# Designing a nanobody against elongation factor P

Our target is elongation factor P: MTRVFGTLCLAALAAAAPALADPGGRIDTLDRGEYTCERPGDATTSRGVPAPDQNFKVVNASAYVSNGKRGKYLRLGDQVTMTSGPLKPNRYEMKNGRYLRQLGPDGQPNGLRCVRER

We start from this nanobody, numbered sequentially along its chain: QLQLVESGGGLVQPGGSLRLSCAASGFTFSSYVMAWVRQPHGKGLEYIATINEDGDFTYYSDSVKGRFTISRDNAKNTLYLQMNSLKPEDTAMYYCARLQFSDSGISEYKGQGTQVTVSS

Modelled complex:
């Protein structure tokens, strides 16, 4: 007797397509300063794991520097994209004025987060 | 004399398609981020599509994503907007915009616009 639950293994593609944080808002800038990035910790610690290769400094309305190399960024509403330079083509969702979550190719947060320290 | 001249607007039925063009002159087109901005009658401006200088990154508002495609031809100094599956709520004046970044922020220059009307 094996009743299948699975007919509805709809798996729920669950609308997983979160509308994404790209609502088409006005083009904007990031606050200048240093953004320090980390990946999630493992099961033995809640602290994030530093990712210094991903750190960057916003130097003006269109430019960042990461590990001594310059690139350009573009912000649209809460979405930020590194459009040139060493962090191209990284995308982030801004959660507040200081906190960014990196998005993977599927448009979902991938665990990397960056915080502007000043 | 900086100029942006939009064209290709008009009347179209729901579900139809239009292609807008924007001819740019008086500046180095390939050095600027470009956008399409629309204004429905009596409403505010909405940035609907943005494209970076080289054209390899594009951004869309949720209202048009999947239906509209922004592109640019830097050799012809021309910006494009392909609009498919048009809906009555897409009725608006459509503007081509050049974005300029400075230490103090972002400024924009818009053309005169082209009217798009989607109606049965």
């Amino acid at each position: 007797m094996t009743r299948v639950f699975g007919t509805l293994c709809l798996a729920a593609l669950a609308a997983a397509a979160p509308a994404l944080a790209d609502p088409g808002g006005r083009i904007d800038t990031l606050d200048r300063g240093e953004y320090t990035c980390e990946r999630p910790g493992d099961a033995t610690t809640s602290r994030g794991v530093p990712a210094p290769d991903q750190n960057f400094k916003v130097v003006n309305a269109s430019a960042y520097v990461s590990n001594g190399k310059r690139g350009k960024y573009l912000r649209l509403g809460d979405q930020v994209t590194m459009t040139s330079g060493p962090l191209k083509p990284n995308r982030y969702e801004m959660k507040n004025g200081r906190y960014l979550r990196q998005l993977g190719p599927d448009g979902q947060p991938n665990g990397l987060r960056c915080v502007r320290e000043r | 004399q900086l100029q942006l001249v939009e064209s290709g607007g008009g009347l179209v039925q729901p579900g139809g398609s239009l292609r807008l063009s924007c001819a740019a002159s008086g500046f180095t087109f390939s050095s600027y981020v470009m956008a399409w901005v629309r204004q429905p009658h009596g409403k505010g401006l909405e940035y609907i599509a943005t494209i970076n200088e080289d054209g390899d990154f594009t951004y869309y508002s949720d209202s048009v994503k999947g239906r509209f495609t922004i592109s640019r031809d830097n050799a012809k100094n021309t910006l494009y907007l392909q609009m498919n599956s048009l809906k009555p709520e897409d009725t608006a004046m459509y503007y081509c915009a050049r974005l300029q970044f400075s230490d103090s922020g972002i400024s924009e220059y818009k053309g005169q616009g082209t009217q798009v009307t989607v109606s049965s």

Every structure and binding effect here is computed, and none is measured in a laboratory.

## The strands around target L74 and L76

In the first round we try Y to M at position 59, and binding rises, per the model. Binder Y59 lies against target L74, L76 and T81, with a hydrogen bond to T81. Methionine gives up that bond but, in a shifted pose, reaches target L74, R75, L76, Q79 and V80, while the backbone of binder Y60 bonds to target Q79. A flexible, nonpolar chain probably follows this surface better than a rigid ring. This design becomes our incumbent, the best so far.

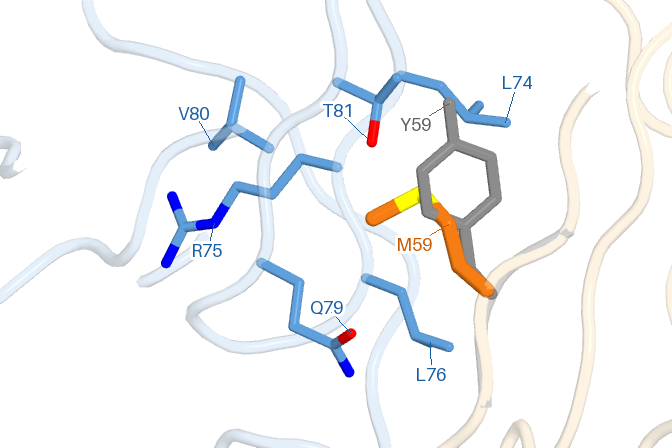
Y to M at position 59, with the old side chain gray, the new one orange, and target residues including L74, L76 and T81 blue. Here and below, any dashes link polar atoms that lie close in one sampled model; some don't hold up in repeat predictions, and the text doesn't count them.

## The loops facing target K72, A61 and R32

The short version for E to W at position 53 with E to F at position 108: likely much worse binding. Binder F108 finds target G24 and G25, and binder W53 settles on target T83 and S84. But the pose moves and the salt bridge from binder E53 to target K72 disappears, losses the new contacts apparently cannot repay. We keep neither change.

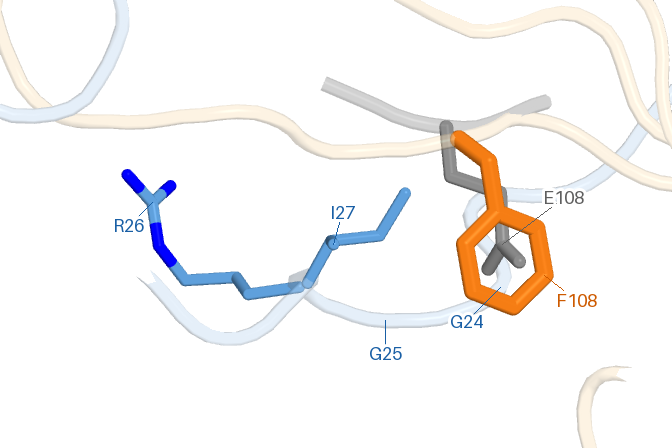
E to F at position 108, with target G24, G25, R26 and I27.

Following S to P at position 107, the binder is expected to hold far less tightly. Binder S107 has no steady partner, and the variant cannot be placed reliably, so contacts don't explain this. Proline may distort the loop's backbone. The serine stays.

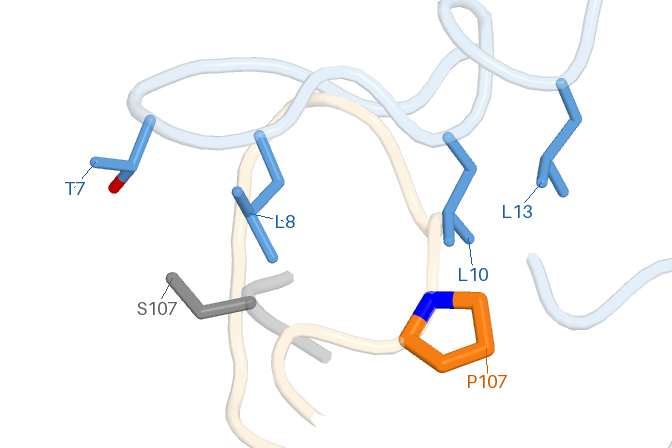
S to P at position 107, overlaid on the earlier pose, with target T7, L8, L10 and L13.

Introduced into the incumbent, D to E at position 54 and G to R at position 105 produce a predicted gain. Binder position 54 has no lasting contact either way, and 105 still only grazes target A61. The difference appears at binder D103, which trades a hydrogen bond to target N60 for a salt bridge with target R32 and a backbone bond with target A61. The benefit looks indirect, and we can't assign it to either change. Both go forward.

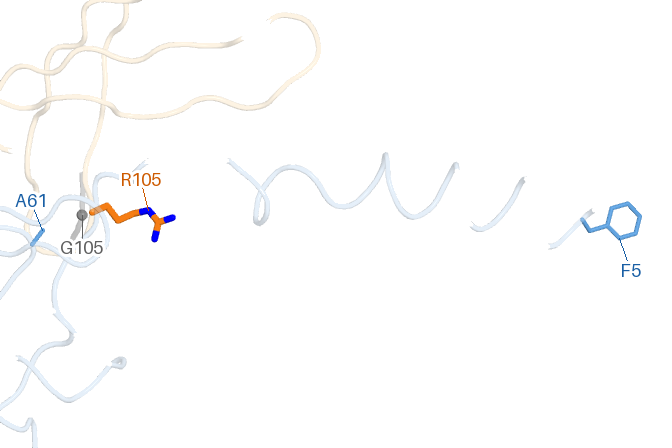
G to R at position 105, with target F5 and A61.

Once V to M at position 33 and D to K at position 103 are introduced, the modelled interaction weakens sharply. No dependable pose emerges. Lysine would put a positive charge near target R32, and methionine might crowd target L74, where binder V33 rests. Either could be responsible, and we drop both.

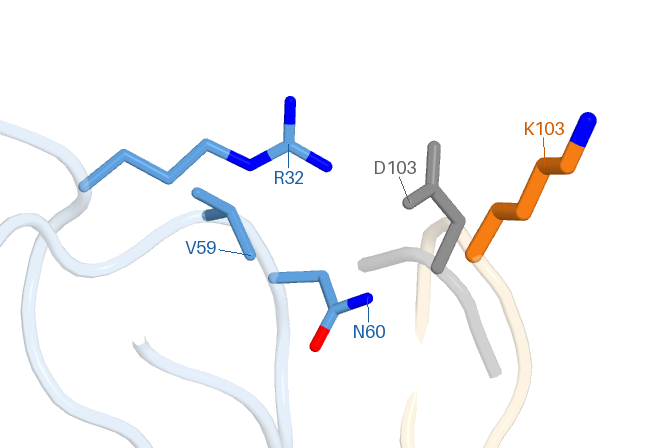
D to K at position 103, overlaid on the earlier pose, with target R32, V59 and N60.

## The nonpolar surface and its charged borders

We next compare F to Q at position 57 plus L to Y at position 99 with the incumbent, and predicted binding is judged far worse. Binder F57 covers target T81, T83, K88 and P89, while binder L99 meets target I27. Added polarity or bulk may spoil those fits, but the variant's placement is too uncertain to tell. The incumbent stands.

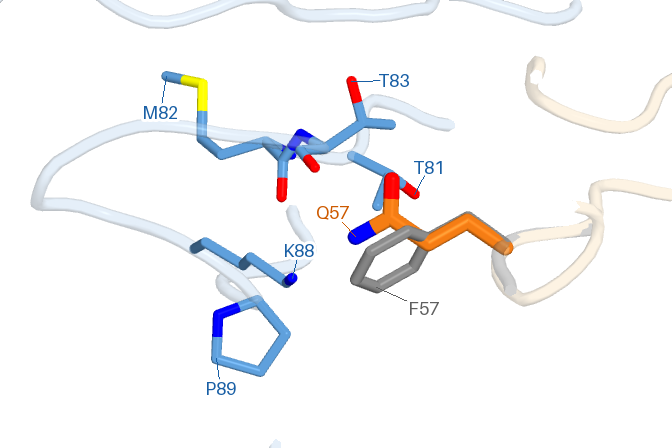
F to Q at position 57, overlaid on the earlier pose, with target T81, T83, K88 and P89.

We try M to Y at position 59 with D to G at position 103, and modelled binding drops. Tyrosine lets go of target R75, Q79 and V80. Glycine keeps the backbone bond to target A61 but cannot pair with target R32. Both losses plausibly matter, and neither change is kept.

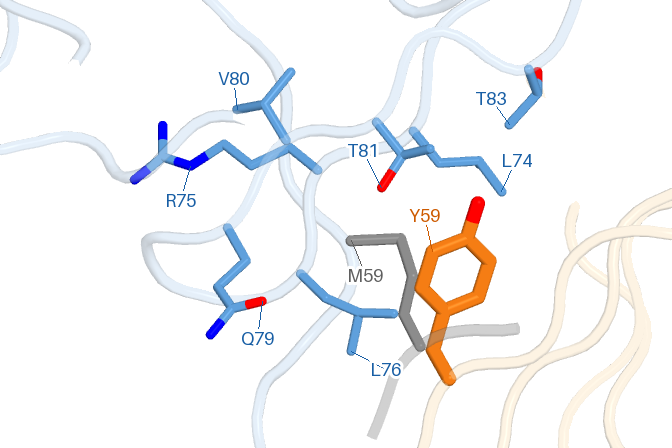
M to Y at position 59, with target L74, L76, Q79 and T81.

For M to Y at position 59 with D to E at position 103, the short version is likely much worse binding. Tyrosine regains its hydrogen bond to target T81, but the pose shifts. Glutamate, despite its charge, makes no bridge to target R32. Only position 103 differs from the previous variant, suggesting that a longer acid fits worse here than glycine. We set this pair aside too.

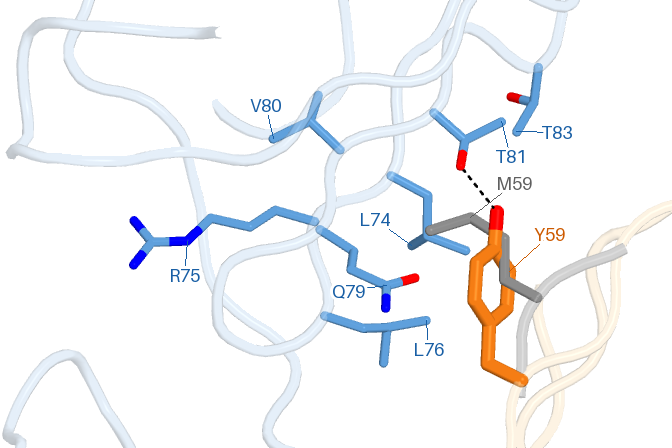
M to Y at position 59 in the E103 variant, with target L74, L76 and T81.

Following E to F at position 53, we expect a far looser hold on the target. Phenylalanine loses the bridge to target K72 and finds no stable partner, and binder D103 also parts from target R32. Both aromatics tried here remove the acid, and this single change supports its importance. We retain E53.

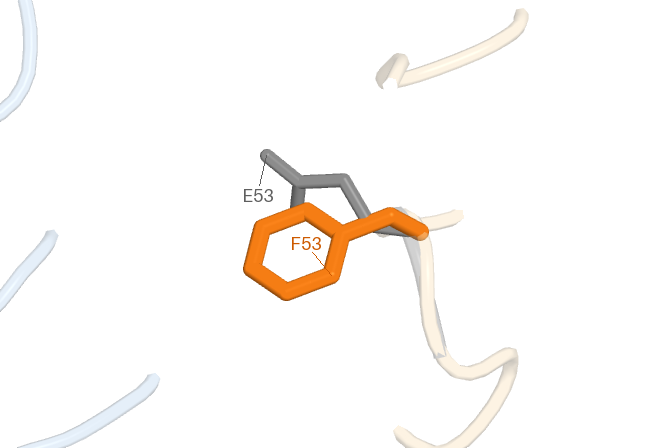
E to F at position 53, with no target residue near enough to draw.

Placed in the incumbent, S to W at position 104 and R to F at position 105 produce a large computed loss. Both original residues only brush target A61, with the serine also skimming target R32. The variant has no trustworthy pose, so we can only guess that two bulky rings disturb the loop. We discard them.

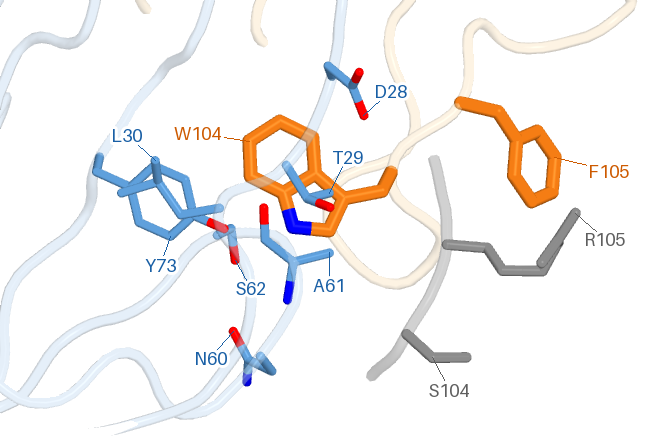
S to W at position 104 and R to F at position 105, overlaid on the earlier pose, with target residues including N60, A61 and S62.

Once V to Q at position 33 and M to V at position 59 go in, the predicted interaction weakens greatly. Glutamine leaves target L74 and hydrogen-bonds to target T83 and the Y73 backbone. Valine reaches only target L74, the pose moves, and binder E53 loses its salt bridge. The new hydrogen bonds seem a poor trade, and the incumbent remains.

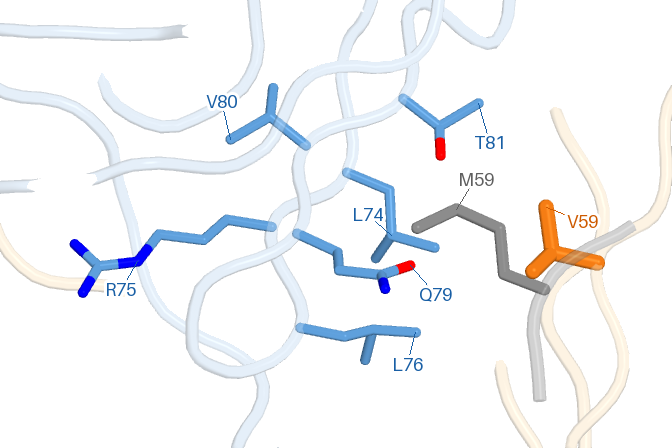
M to V at position 59, with target L74, L76, Q79 and V80.

## From target I27 across to K88

Set against the incumbent, T to L at position 50 with F to V at position 57 is predicted to bind far better. Binder T50 touches target I27 alone, whereas leucine spans target I27, L74 and L76, a natural match for a nonpolar chain. The smaller V57 keeps target T83 and K88, and may make room for binder N52, which now bonds to the backbone of target T83. We can't divide the credit, and both changes join the incumbent.

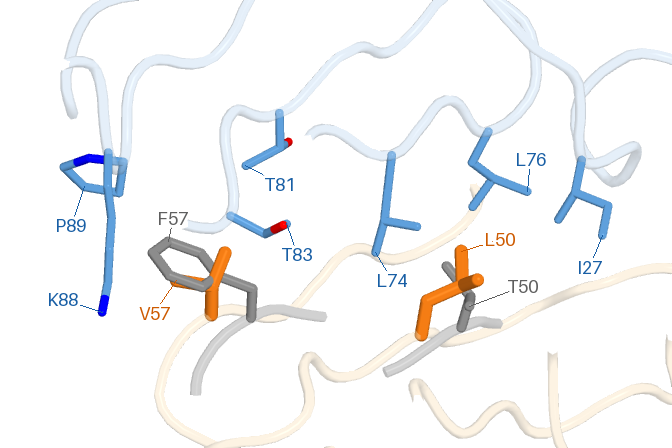
T to L at position 50 and F to V at position 57, with target I27, L74, L76, T83 and K88.

We try L to D at position 99 with F to A at position 101, and binding falls steeply, per the model. Aspartate still touches target I27, but sets a charge against a hydrocarbon. Alanine loses target L74 and hardly reaches target S62, and the pose shifts. Both changes probably erode the nonpolar core, and we keep neither.

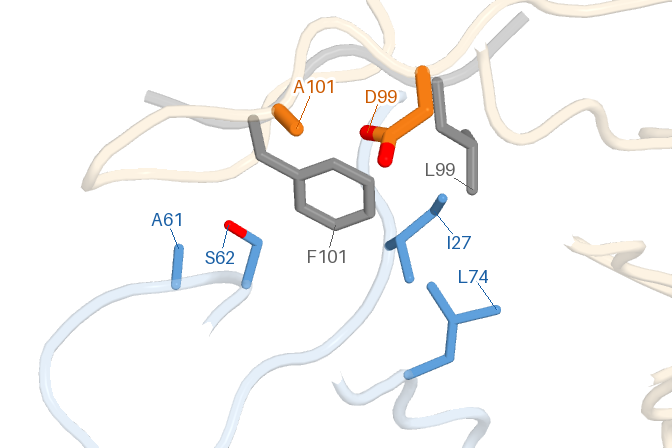
L to D at position 99 and F to A at position 101, with target I27, A61, S62 and L74.

In short, D to W at position 56 likely means worse binding. Tryptophan lies across target T83, K88 and P89, but the salt bridge to K88 goes, as does the hold of binder N52 on target T83. Charge pairing seems worth more than added bulk here, so D56 stays.

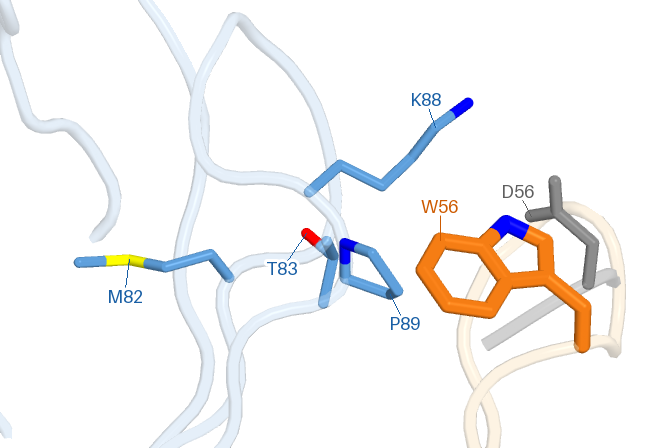
D to W at position 56, with target M82, T83, K88 and P89.

Following L to G at position 99 and D to N at position 103, the binder is predicted to grip much less tightly. Glycine scarcely reaches target I27. In the shifted pose, neutral asparagine loses target R32 and A61 and only grazes target R26. We may be removing two anchors at once, and both changes are dropped.

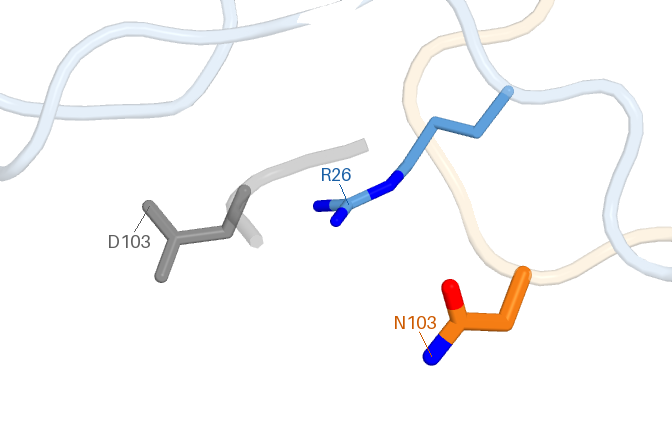
D to N at position 103, with target R26.

Added to the incumbent, V to L at position 33 and S to L at position 104 produce a large loss in modelled binding. Local contacts don't explain it: binder 33 still meets target L74, and binder 104 still skims target A61. Elsewhere, binder L99 loses target I27 and binder D103 loses its salt bridge, so extra bulk may displace that loop. We leave both out.

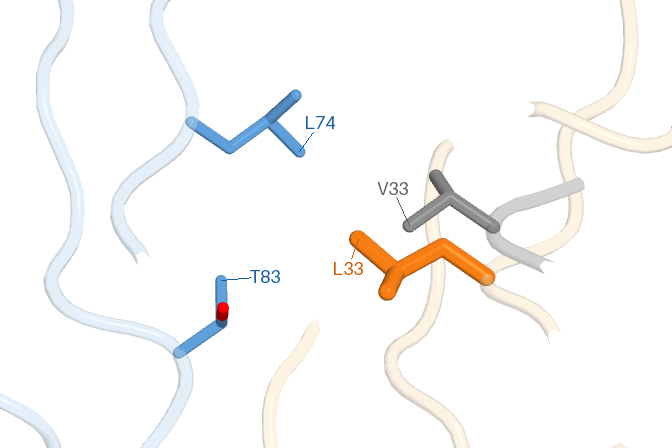
V to L at position 33, with target L74 and T83.

Once M to Y at position 59 is introduced alone, the computed interaction weakens greatly. Methionine spans target L74, L76, Q79, V80 and T81, while tyrosine keeps only L76 and Q79. The pose shifts, and binder Y47 loses its backbone bond to target G25. The ring again seems a poorer fit, and M59 stays.

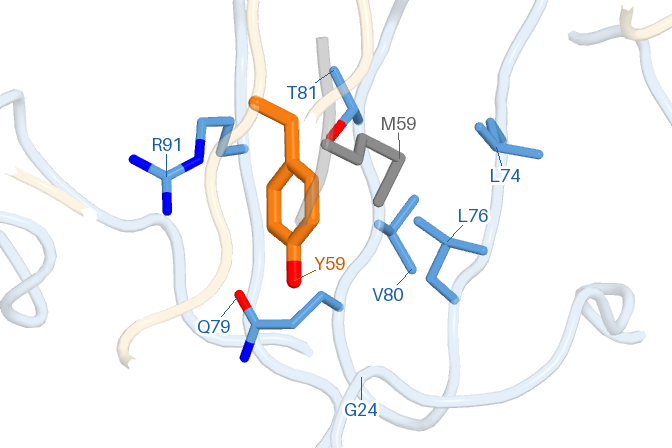
M to Y at position 59, with target L74, L76, Q79, V80 and T81.

## The whole interface

Our best design carries L50, E54, V57, M59 and R105, and is predicted to bind far better than the start: QLQLVESGGGLVQPGGSLRLSCAASGFTFSSYVMAWVRQPHGKGLEYIALINEEGDVTMYSDSVKGRFTISRDNAKNTLYLQMNSLKPEDTAMYYCARLQFSDSRISEYKGQGTQVTVSS

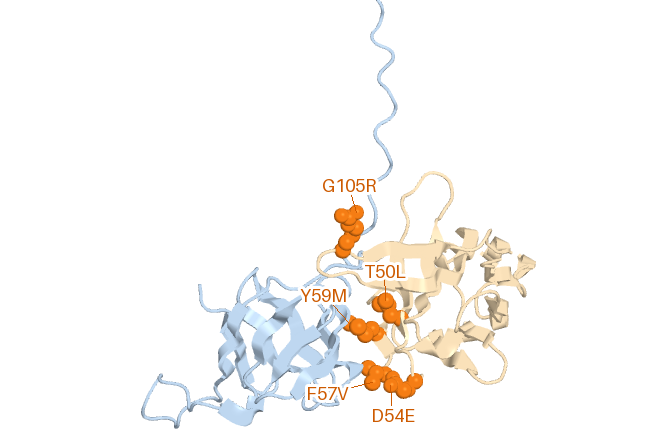
The final complex, with the target pale blue, the binder pale orange and the changed side chains as orange spheres.

So what does this target want? The predictions favor a nonpolar center over target I27, L74 and L76. On the binder, that means flexible methionine at 59, leucine at 50 and 99, compact valine at 33, and the packing of F101 and I106. Valine at 57 is favored too, though it is tested only together with L50.

Around that center, the predictions favor acids facing the target's positive charges: binder E53 with target K72, binder D56 with target K88, and binder D103, specifically the short acid, with target R32.

They argue against aromatics at binder positions 53, 56 and 59, and against proline at 107. With less certainty, because those changes come in pairs, they also disfavor enlarging binder positions 33 and 104 or stripping the nonpolar side chains from 99 and 101.